The starting design is a 64-residue minibinder that lays its third helix across a bacterial YkgJ family cysteine cluster protein, with further contacts from its second helix and two strands.

Target sequence: MPSDHTQPEEIFECKQCGDCCRGYGGTFVTPEDIAAISAYVHTDPKEFVEKWCAFSGSRPVLAQKADGYCVFWDRVCTIHPVKPRMCRAWPYIESVMIDPGNWEIMSSMCPGIKTGVGPETIRACVRRHLADLPPAGSRHLEQPVSEGRSTNDRHL

Starting binder sequence: QPIQRVRVRVGGREVEVEIPLTEEQRREIERLSRNGVVSLRELLKHLSSAQRFKLFQILYEQLQ

Structure prediction before any mutation:
């Protein structure tokens, strides 16, 4: 009976533990992310990229502090209502659609993930959440938001 | 930790990921590989929490 109406918010709630905010190479941002975040922090988008972003090749990422945390992490995510698409997708990612058992593994890393949820409920929630996200924009390299520098050339 | 190139089976798909691993982790993952490919479940068992987040971020980018 495929009438499961469980909403994604019923199986996950970010507890702002910060563990995922310390990412290798920084968090990728789309042009839509830059627009939303810059508006949220009352900064012109070009100035935002110059001050708060770095580049992984030609792709913009949120800058990191010296301790490896996102520049917007300060005991909480200070941009949480407008966090990047990459952050909004978690934990509803394709690898969980492929194998819902990954949900339980991820729960050991992320306290916001509810355990004991059936695999078909997990799949339905992932599908629902991904359907509500804006398209990823598969070619970030074709959406430069500024005449940014390419001097930060860390290929990891 | 040196960046290692690992071939990972995720369901019916194979993806190559670059992830920092200790030498001990690299050896163990190689031991657990079959035809040069390790299952995602086996790989995750040998990673720290931080490495697991990194792996899931890489898979997000590669599997969408």
């Amino acid at each position: 009976m495929p009438s499961d109406h469980t909403q994604p918010e019923e199986i996950f709630e970010c507890k702002q533990c910060g563990d995922c905010c310390r990412g290798y190479g920084g968090t990728f941002v789309t042009p839509e992310d830059i627009a939303a975040i810059s508006a949220y922090v009352h900064t012109d988008p070009k100035e935002f990229v110059e001050k708060w972003c770095a580049f992984s090749g030609s792709r913009p990422v949120l800058a990191q502090k010296a301790d490896g945390y996102c520049v917007f992490w300060d005991r909480v995510c200070t941009i949480h209502p407008v966090k990047p698409r990459m952050c909004r997708a978690w934990p509803y990612i394709e690898s969980v659609m492929i194998d819902p058992g990954n949900w339980e593994i991820m729960s050991s890393m992320c306290p916001g993930i509810k355990t004991g949820v059936g695999p078909e409920t997990i799949r339905a929630c992932v599908r629902r959440h991904l359907a509500d996200l804006p398209p990823a924009g598969s070619r970030h390299l074709e959406q430069p938001v500024s005449e940014g520098r390419s001097t930060n050339d860390r290929h990891l | 930790q040196p960046i290692q190139r690992v071939r990972v089976r995720v369901g019916g798909r194979e993806v190559e990921v670059e992830i920092p691993l200790t030498e001990e982790q690299r050896r163990e993952i190689e031991r657990l590989s079959r035809n040069g490919v390790v299952s995602l479940r086996e790989l995750l068992k040998h990673l720290s929490s931080a490495q697991r987040f990194k792996l899931f971020q890489i898979l997000y980018e590669q599997l969408q």

Along helix 3, the binder's F53, F56 and Y60 meet a largely nonpolar target surface that includes M86, W90, I93 and M109. Nearby, the binder's R41 and E61 form salt bridges with the target's D99 and R59. All structures and effects on binding described here are computed, and none is measured in a laboratory. Each candidate is made from the running best, initially the starting design, and compared with it.

## Candidate 1

Q: The binder's G11, in a loop, grazes the target's I98, while K54 lies against the target's Y24 and hydrogen-bonds to its backbone. What do G11R and K54F do together?

A: The modelled interaction gets much weaker, and no reliable pose emerges. Phenylalanine cannot supply lysine's hydrogen bond, and arginine may strain a loop built around glycine, but the two effects cannot be separated.

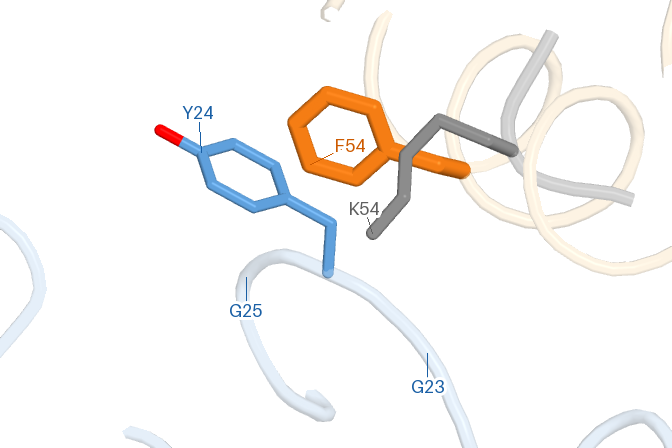
K54F beside the target's G23, Y24 and G25, with the old side chain gray, the new one orange and target residues blue. Each close-up shows one of several predicted models, with close polar atoms joined by dashes; the description keeps to bonds found in a majority of the models.

## Candidate 2

Q: R41, on the binder's helix 2, pairs with the target's D99 and touches its G101 and I105. How does R41H fare?

A: The predicted interaction is essentially unchanged, and the running best stays. Histidine only brushes the target's I105. Since the salt bridge disappears at no clear cost, it probably contributes little.

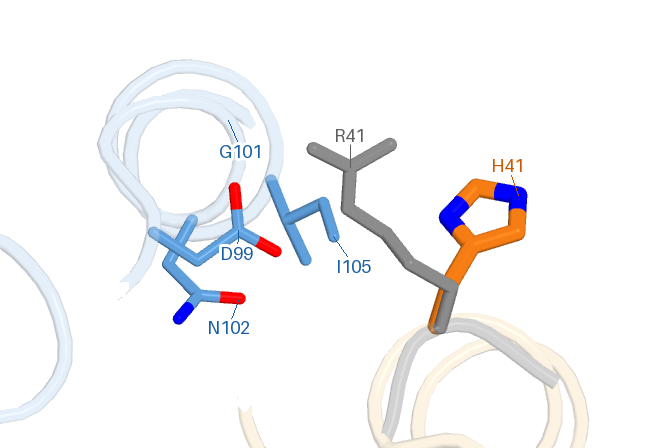
R41H near the target's D99, G101, N102 and I105.

## Candidate 3

Q: Near the end of helix 3, the binder's L63 rests on the target's E94 and S95. What follows from L63P?

A: This candidate is far less likely to bind, by the model, which cannot place it with confidence. Proline lacks the backbone hydrogen that a helix uses for bonding, so it may distort this turn as well as removing leucine's contacts.

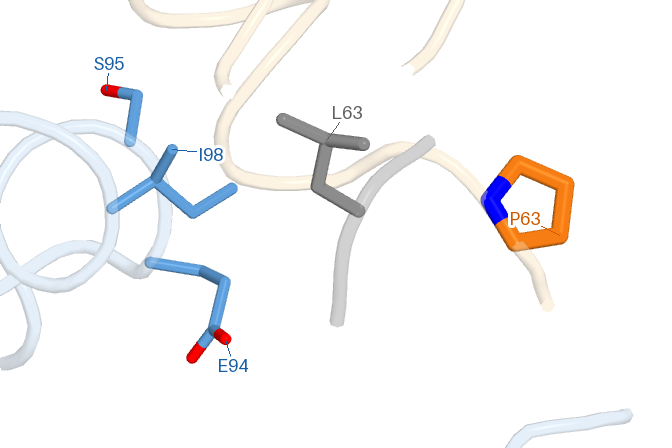
L63P, laid onto the earlier design's pose, near the target's E94, S95 and I98.

## Candidate 4

Q: The binder's L44 touches the target's I105, and K54 holds the target's Y24. What happens with L44F and K54I?

A: The pair is heavily disfavored by the calculation and has no dependable pose. Losing lysine's hydrogen bond is again a possible cause, though a bulkier residue at position 44 could also be responsible.

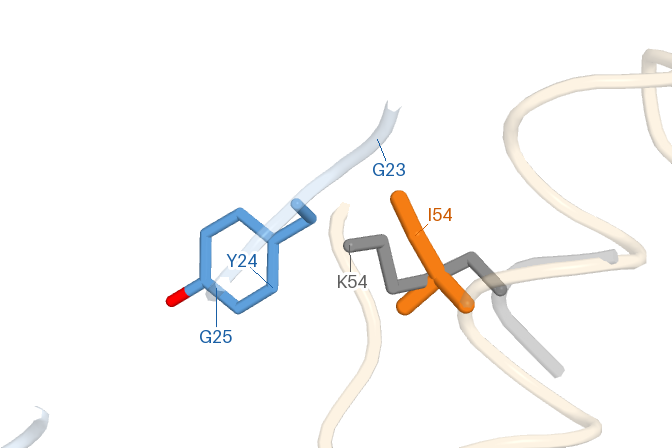
K54I beside the target's G23, Y24 and G25.

## Candidate 5

Q: What does L63F make of the binder leucine's place against the target's E94 and S95?

A: It is expected to be a weaker binder. Phenylalanine keeps only the E94 contact, and the binder's V10, F56 and Y60 lose the target's I98, N102 and I93, respectively. The ring seems to fit less well than leucine, disturbing packing farther away.

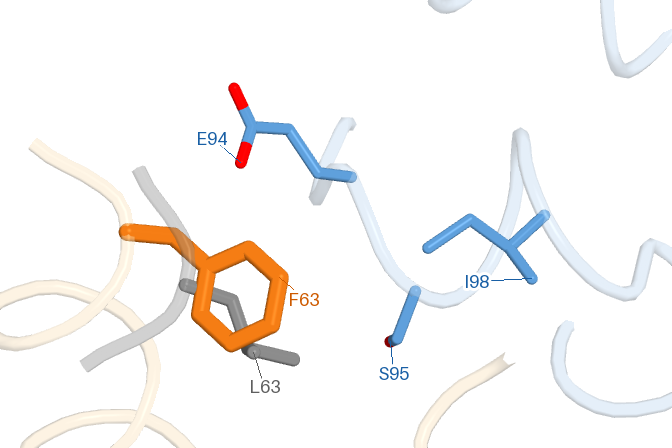
L63F near the target's E94, S95 and I98.

## Candidate 6

Q: The binder's Y60 hydrogen-bonds to the target's R85 and covers its M86, A89 and I93. How does Y60L compare?

A: The modelled interaction becomes far weaker, with no trustworthy pose. Leucine is still nonpolar, but it has neither the broad ring nor the hydroxyl, and this site probably uses one or both.

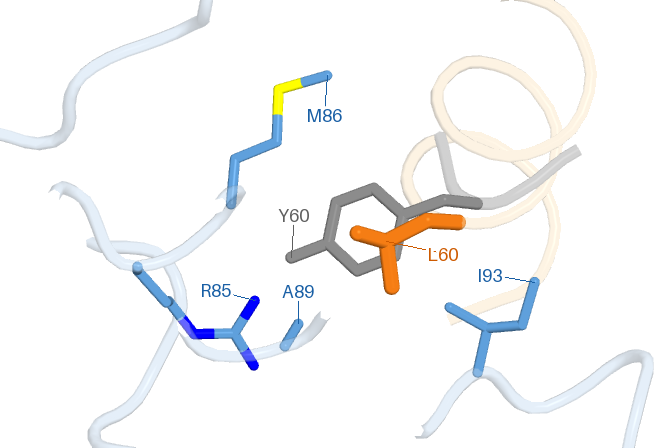
Y60L among the target's R85, M86, A89 and I93.

## Candidate 7

Q: The binder's G11 and L40 only skim the target's I98 and N102, respectively. What comes of G11A with L40Y?

A: The calculation strongly disfavors them. A11 still just grazes I98, while Y40 presses on the target's S95 and N102. The binder shifts, picking up contacts with the target's Y24, but its F53 leaves the target's D19 and M109. The tyrosine may push it out of position, although the loop substitution could contribute.

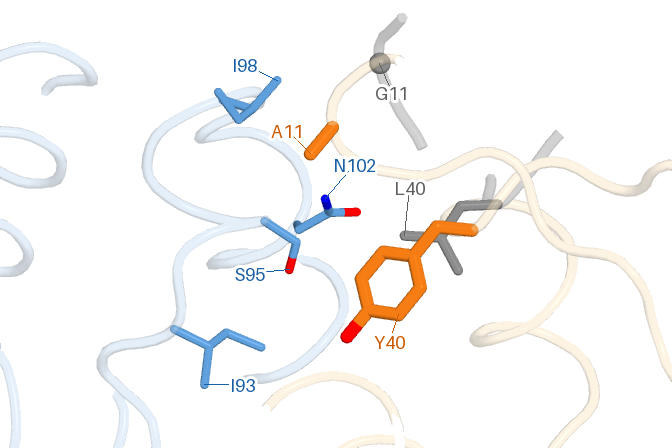
L40Y and G11A near the target's I93, S95, I98 and N102.

## Candidate 8

Q: The binder's F56 nestles among the target's W90, I93, N102, M106 and M109, and K54 bonds to the backbone of the target's Y24. What about K54F with F56I?

A: By the model, binding is much less likely, and the pose is unresolved. One substitution removes a hydrogen bond and the other a well-surrounded ring, so either might be enough.

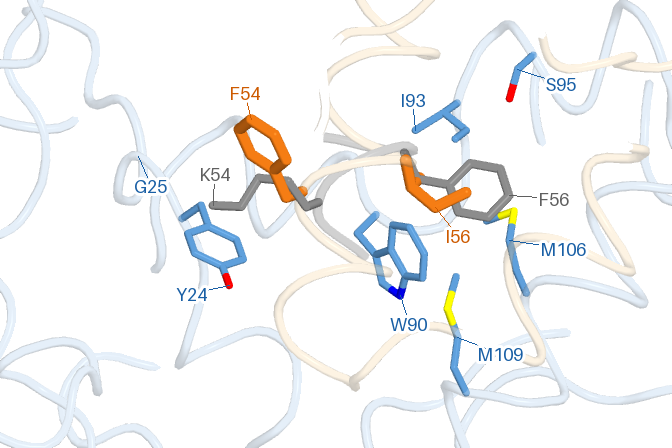
F56I and K54F with the target's Y24, W90, I93, M106 and M109.

## Candidate 9

Q: The binder's R52 hydrogen-bonds to the target's S108 and lies on its M109, which also borders the pocket around the binder's F56. Where do R52H and F56L lead?

A: The result is expected to be a much weaker binder, and it finds no convincing pose. Both new side chains are shorter, which may leave the surface around M109 poorly covered. Their separate shares are unknown.

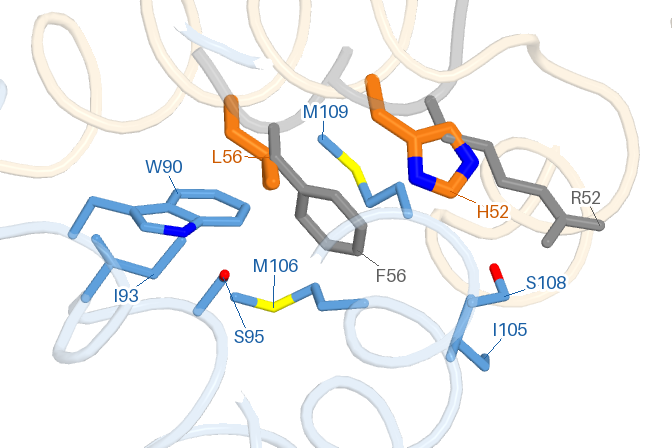
F56L and R52H near the target's W90, M106, S108 and M109.

## Candidate 10

Q: R13, on the binder's second strand, touches the target's I98, and R41 pairs with the target's D99. What is the effect of R13Y and R41F?

A: The modelled interaction weakens sharply. Y13 keeps the I98 contact, the binder's V10 loses it, and F41 hardly reaches the target's I105. R41H gave up the same salt bridge harmlessly, so that loss alone is an unlikely cause. These contacts do not explain so large a drop.

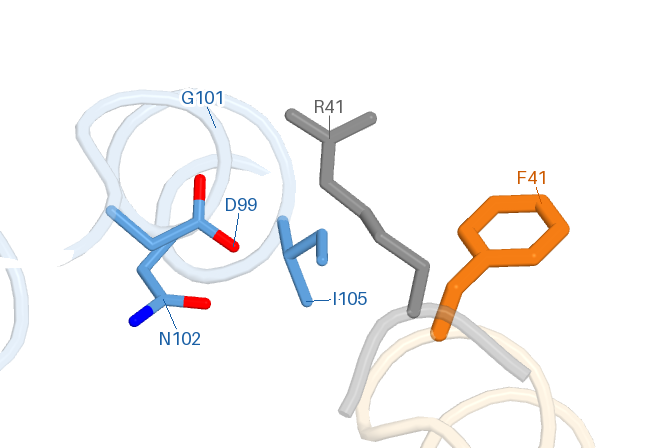
R41F near the target's D99, G101, N102 and I105.

## Candidate 11

Q: The binder's L59 brushes the target's S95, and L63 meets both S95 and E94. How do L59F and L63M fare?

A: They are disfavored by the calculation. F59 makes no lasting target contact, and M63 keeps only E94. The pose shifts, taking the binder's F53 from the target's D19, W90 and M109 to its G23 and G26. Trading large nonpolar partners for glycines plausibly buries less surface.

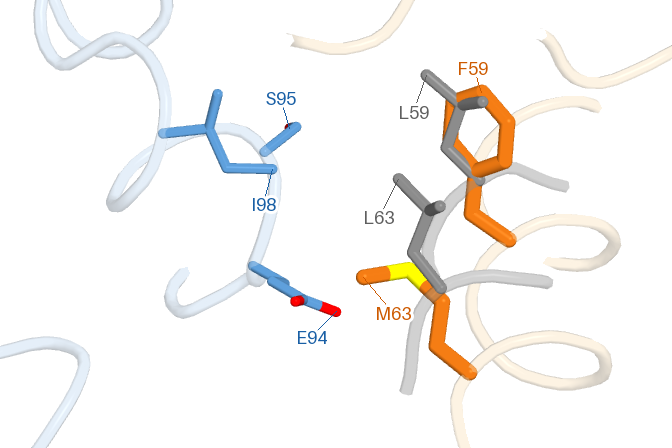
L63M and L59F near the target's E94, S95 and I98.

## Candidate 12

Q: The binder's R41 pairs with the target's D99, and R52 bonds to the target's S108 while touching M109. What happens when R41H is joined by R52M?

A: This candidate is less likely to bind, by the model. H41 now hydrogen-bonds to the target's D99 and N102, and M52 lies against its W90, M106 and M109, but the S108 bond is gone and neighboring contacts rearrange. Because R41H alone made little difference, R52M is the likelier cause.

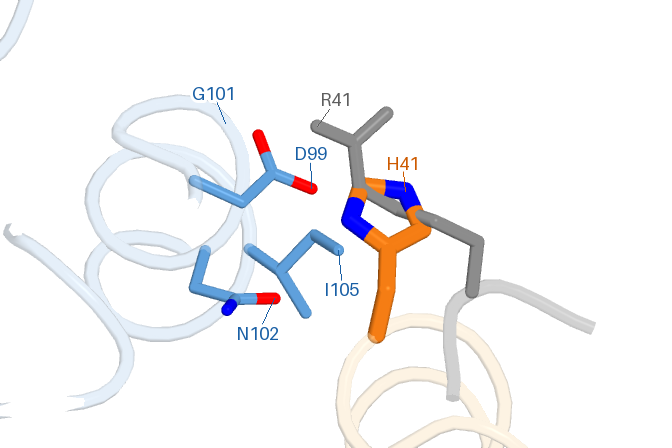
R41H beside the target's D99, G101, N102 and I105.

## Candidate 13

Q: The binder's F56 sits between the target's W90, I93, N102, M106 and M109. What does F56I do alone?

A: A far weaker binder is expected, with no settled pose. This substitution is therefore enough to produce a drop like that of candidate 8. Short, branched isoleucine probably cannot fill the space that the flat ring occupies.

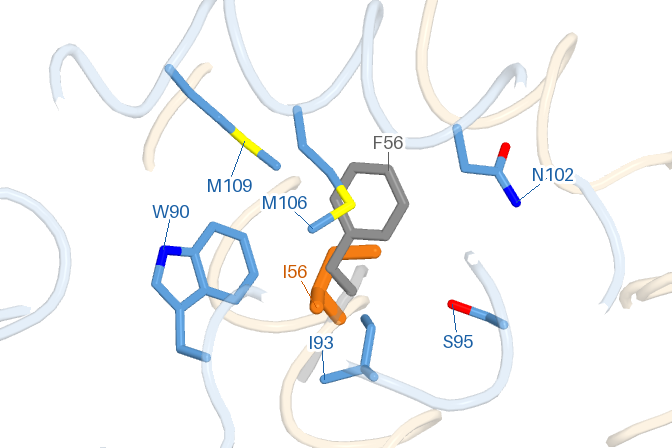
F56I among the target's W90, I93, N102, M106 and M109.

## Candidate 14

Q: Methionine is longer and more flexible than isoleucine. How does F56M do in the same target pocket, between W90 and M109?

A: The modelled interaction gets much weaker. M56 touches the target's W90 and I93 but misses N102, M106 and M109, and the binder's F53 also loses M109. Nonpolar character seems insufficient without a ring broad enough to span the pocket.

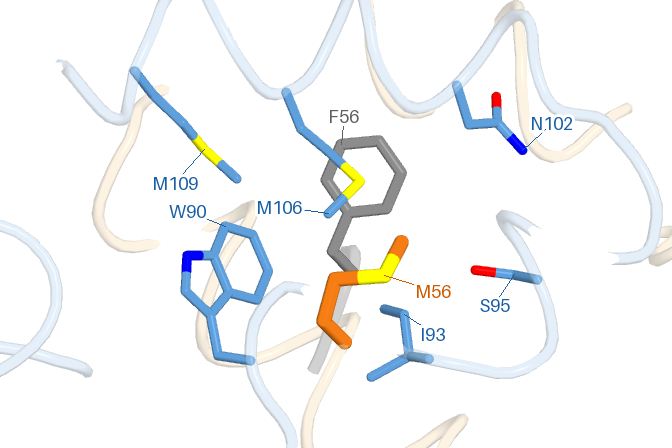
F56M among the target's W90, I93, N102, M106 and M109.

## Candidate 15

Q: The binder's L44 leans on the target's I105, and R52 engages the target's S108 and M109. What results from L44S and R52Q?

A: The pair is expected to make a weaker binder. S44 scarcely reaches I105, Q52 keeps M109 without the S108 bond, and the binder's F53 loses the target's D19 and M109. Both shorter side chains give up contacts, so both may contribute.

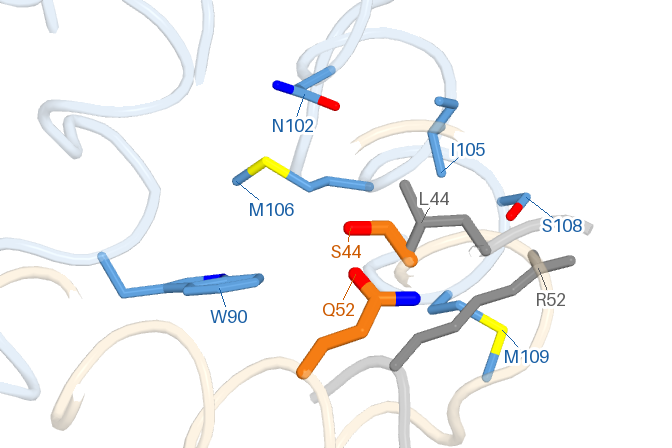
R52Q and L44S near the target's I105, S108 and M109.

## Candidate 16

Q: The ring of the binder's F56 touches the target's W90, I93, M106, M109 and N102. What does F56Y, which adds a hydroxyl, do?

A: The modelled interaction gets stronger, and this becomes the running best. Y56 keeps all those contacts, adds the target's S95 and hydrogen-bonds to N102, while the binder's R41 lets go of the target's G101. Tyrosine apparently fills the nonpolar pocket while also satisfying its polar edge.

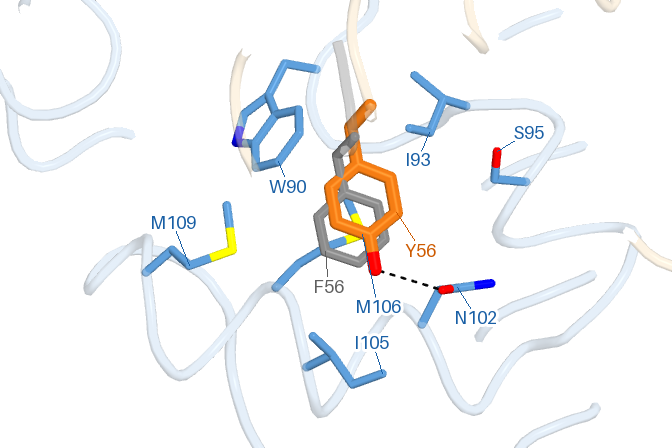
F56Y among the target's W90, I93, S95, N102, M106 and M109.

## Candidate 17

Q: The binder's Y56 now spans that pocket and bonds to the target's N102. How does another polar ring compare, in Y56H?

A: It is strongly disfavored by the calculation, so Y56 stays. H56 bonds instead to the backbone of the target's M86 and touches M86, W90 and I93, leaving S95, N102, M106 and M109 as the pose shifts. Histidine is probably too small and polar to cover the pocket.

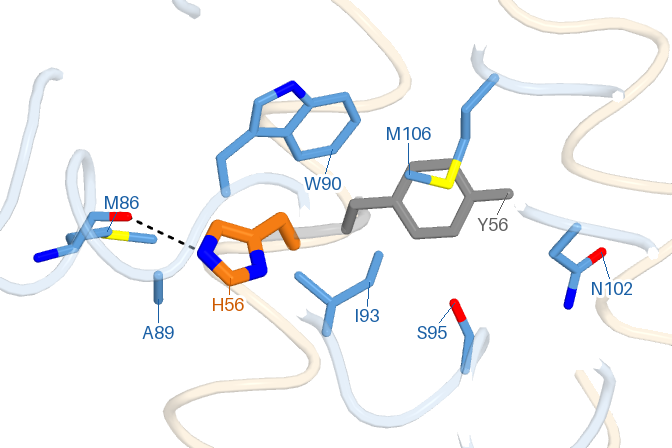
Y56H near the target's M86, W90, I93 and N102.

## Candidate 18

Q: The binder's Q57 and Y60 both touch the target's M86, and Y60 also meets its R85, A89 and I93. What do Q57T and Y60K bring?

A: Binding becomes far less likely, by the model, and no pose is credible. Lysine removes the ring and may put a positive charge near R85. This agrees with Y60L, although threonine, which suits helices poorly, may share the cost.

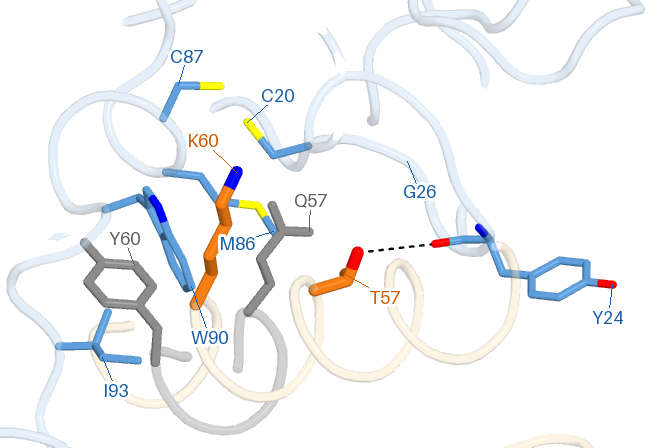
Y60K and Q57T near the target's M86, C87, W90 and I93.

## Candidate 19

Q: V10, on the binder's first strand, touches the target's I98, and Q57 lies on the target's M86. What is the outcome of V10I with Q57R?

A: This candidate is expected to be a stronger binder, and it becomes the running best. I10 reaches the target's S95 as well as I98, R57 keeps M86, and the binder's R52 again shows its bond to the target's S108. Slightly larger side chains may pack more fully, but neither substitution can be credited alone.

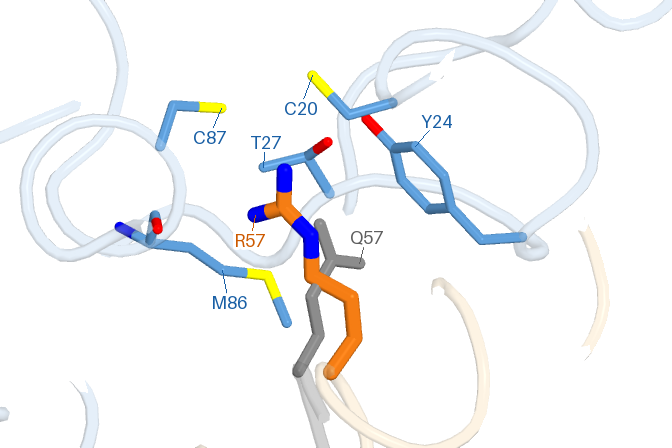
Q57R near the target's C20, Y24, T27, M86 and C87.

## The final design

The overall best carries V10I, F56Y and Q57R. Its modelled interaction is much stronger than that of the starting design, and its interface is predicted with confidence.

Final binder sequence: QPIQRVRVRIGGREVEVEIPLTEEQRREIERLSRNGVVSLRELLKHLSSAQRFKLYRILYEQLQ

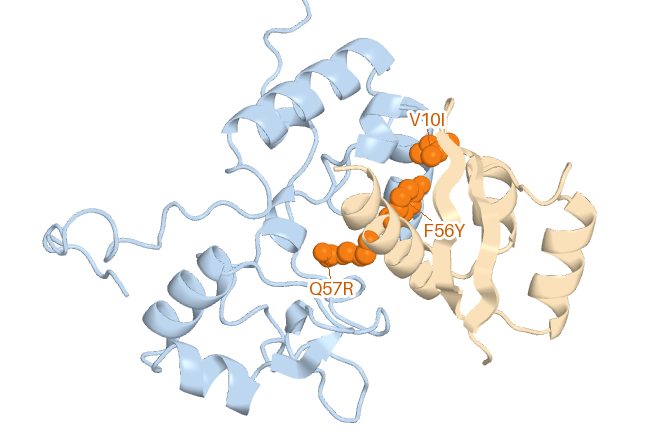
The final complex, with the target pale blue, the binder pale orange and side chains that differ from the start shown as orange spheres.

## What the target wants

The predictions favor a helix carrying large aromatic side chains. At binder position 56, tyrosine does best of those tried, covering the target's W90, I93, M106 and M109 while bonding to N102. Tyrosine at 60 similarly combines packing on the target's M86, A89 and I93 with a bond to R85. The binder's F53 is never substituted, but its contacts with the target's D19 or M109 vanish in several disfavored candidates.

Around these rings, the calculation favors keeping the binder's R52 for the target's S108, K54 for the target's Y24 backbone, and leucines at 44 and 63, though the evidence for 44, 52 and 54 comes only from paired substitutions. I10 and R57 are favored together, and the salt bridge from position 41 appears dispensable.

The predictions argue against aliphatic residues or histidine at 56, loss of the tyrosine at 60, and proline or phenylalanine at 63. Added bulk at 40 or 59 also calls for caution, since each accompanies a shifted pose and weaker predicted binding.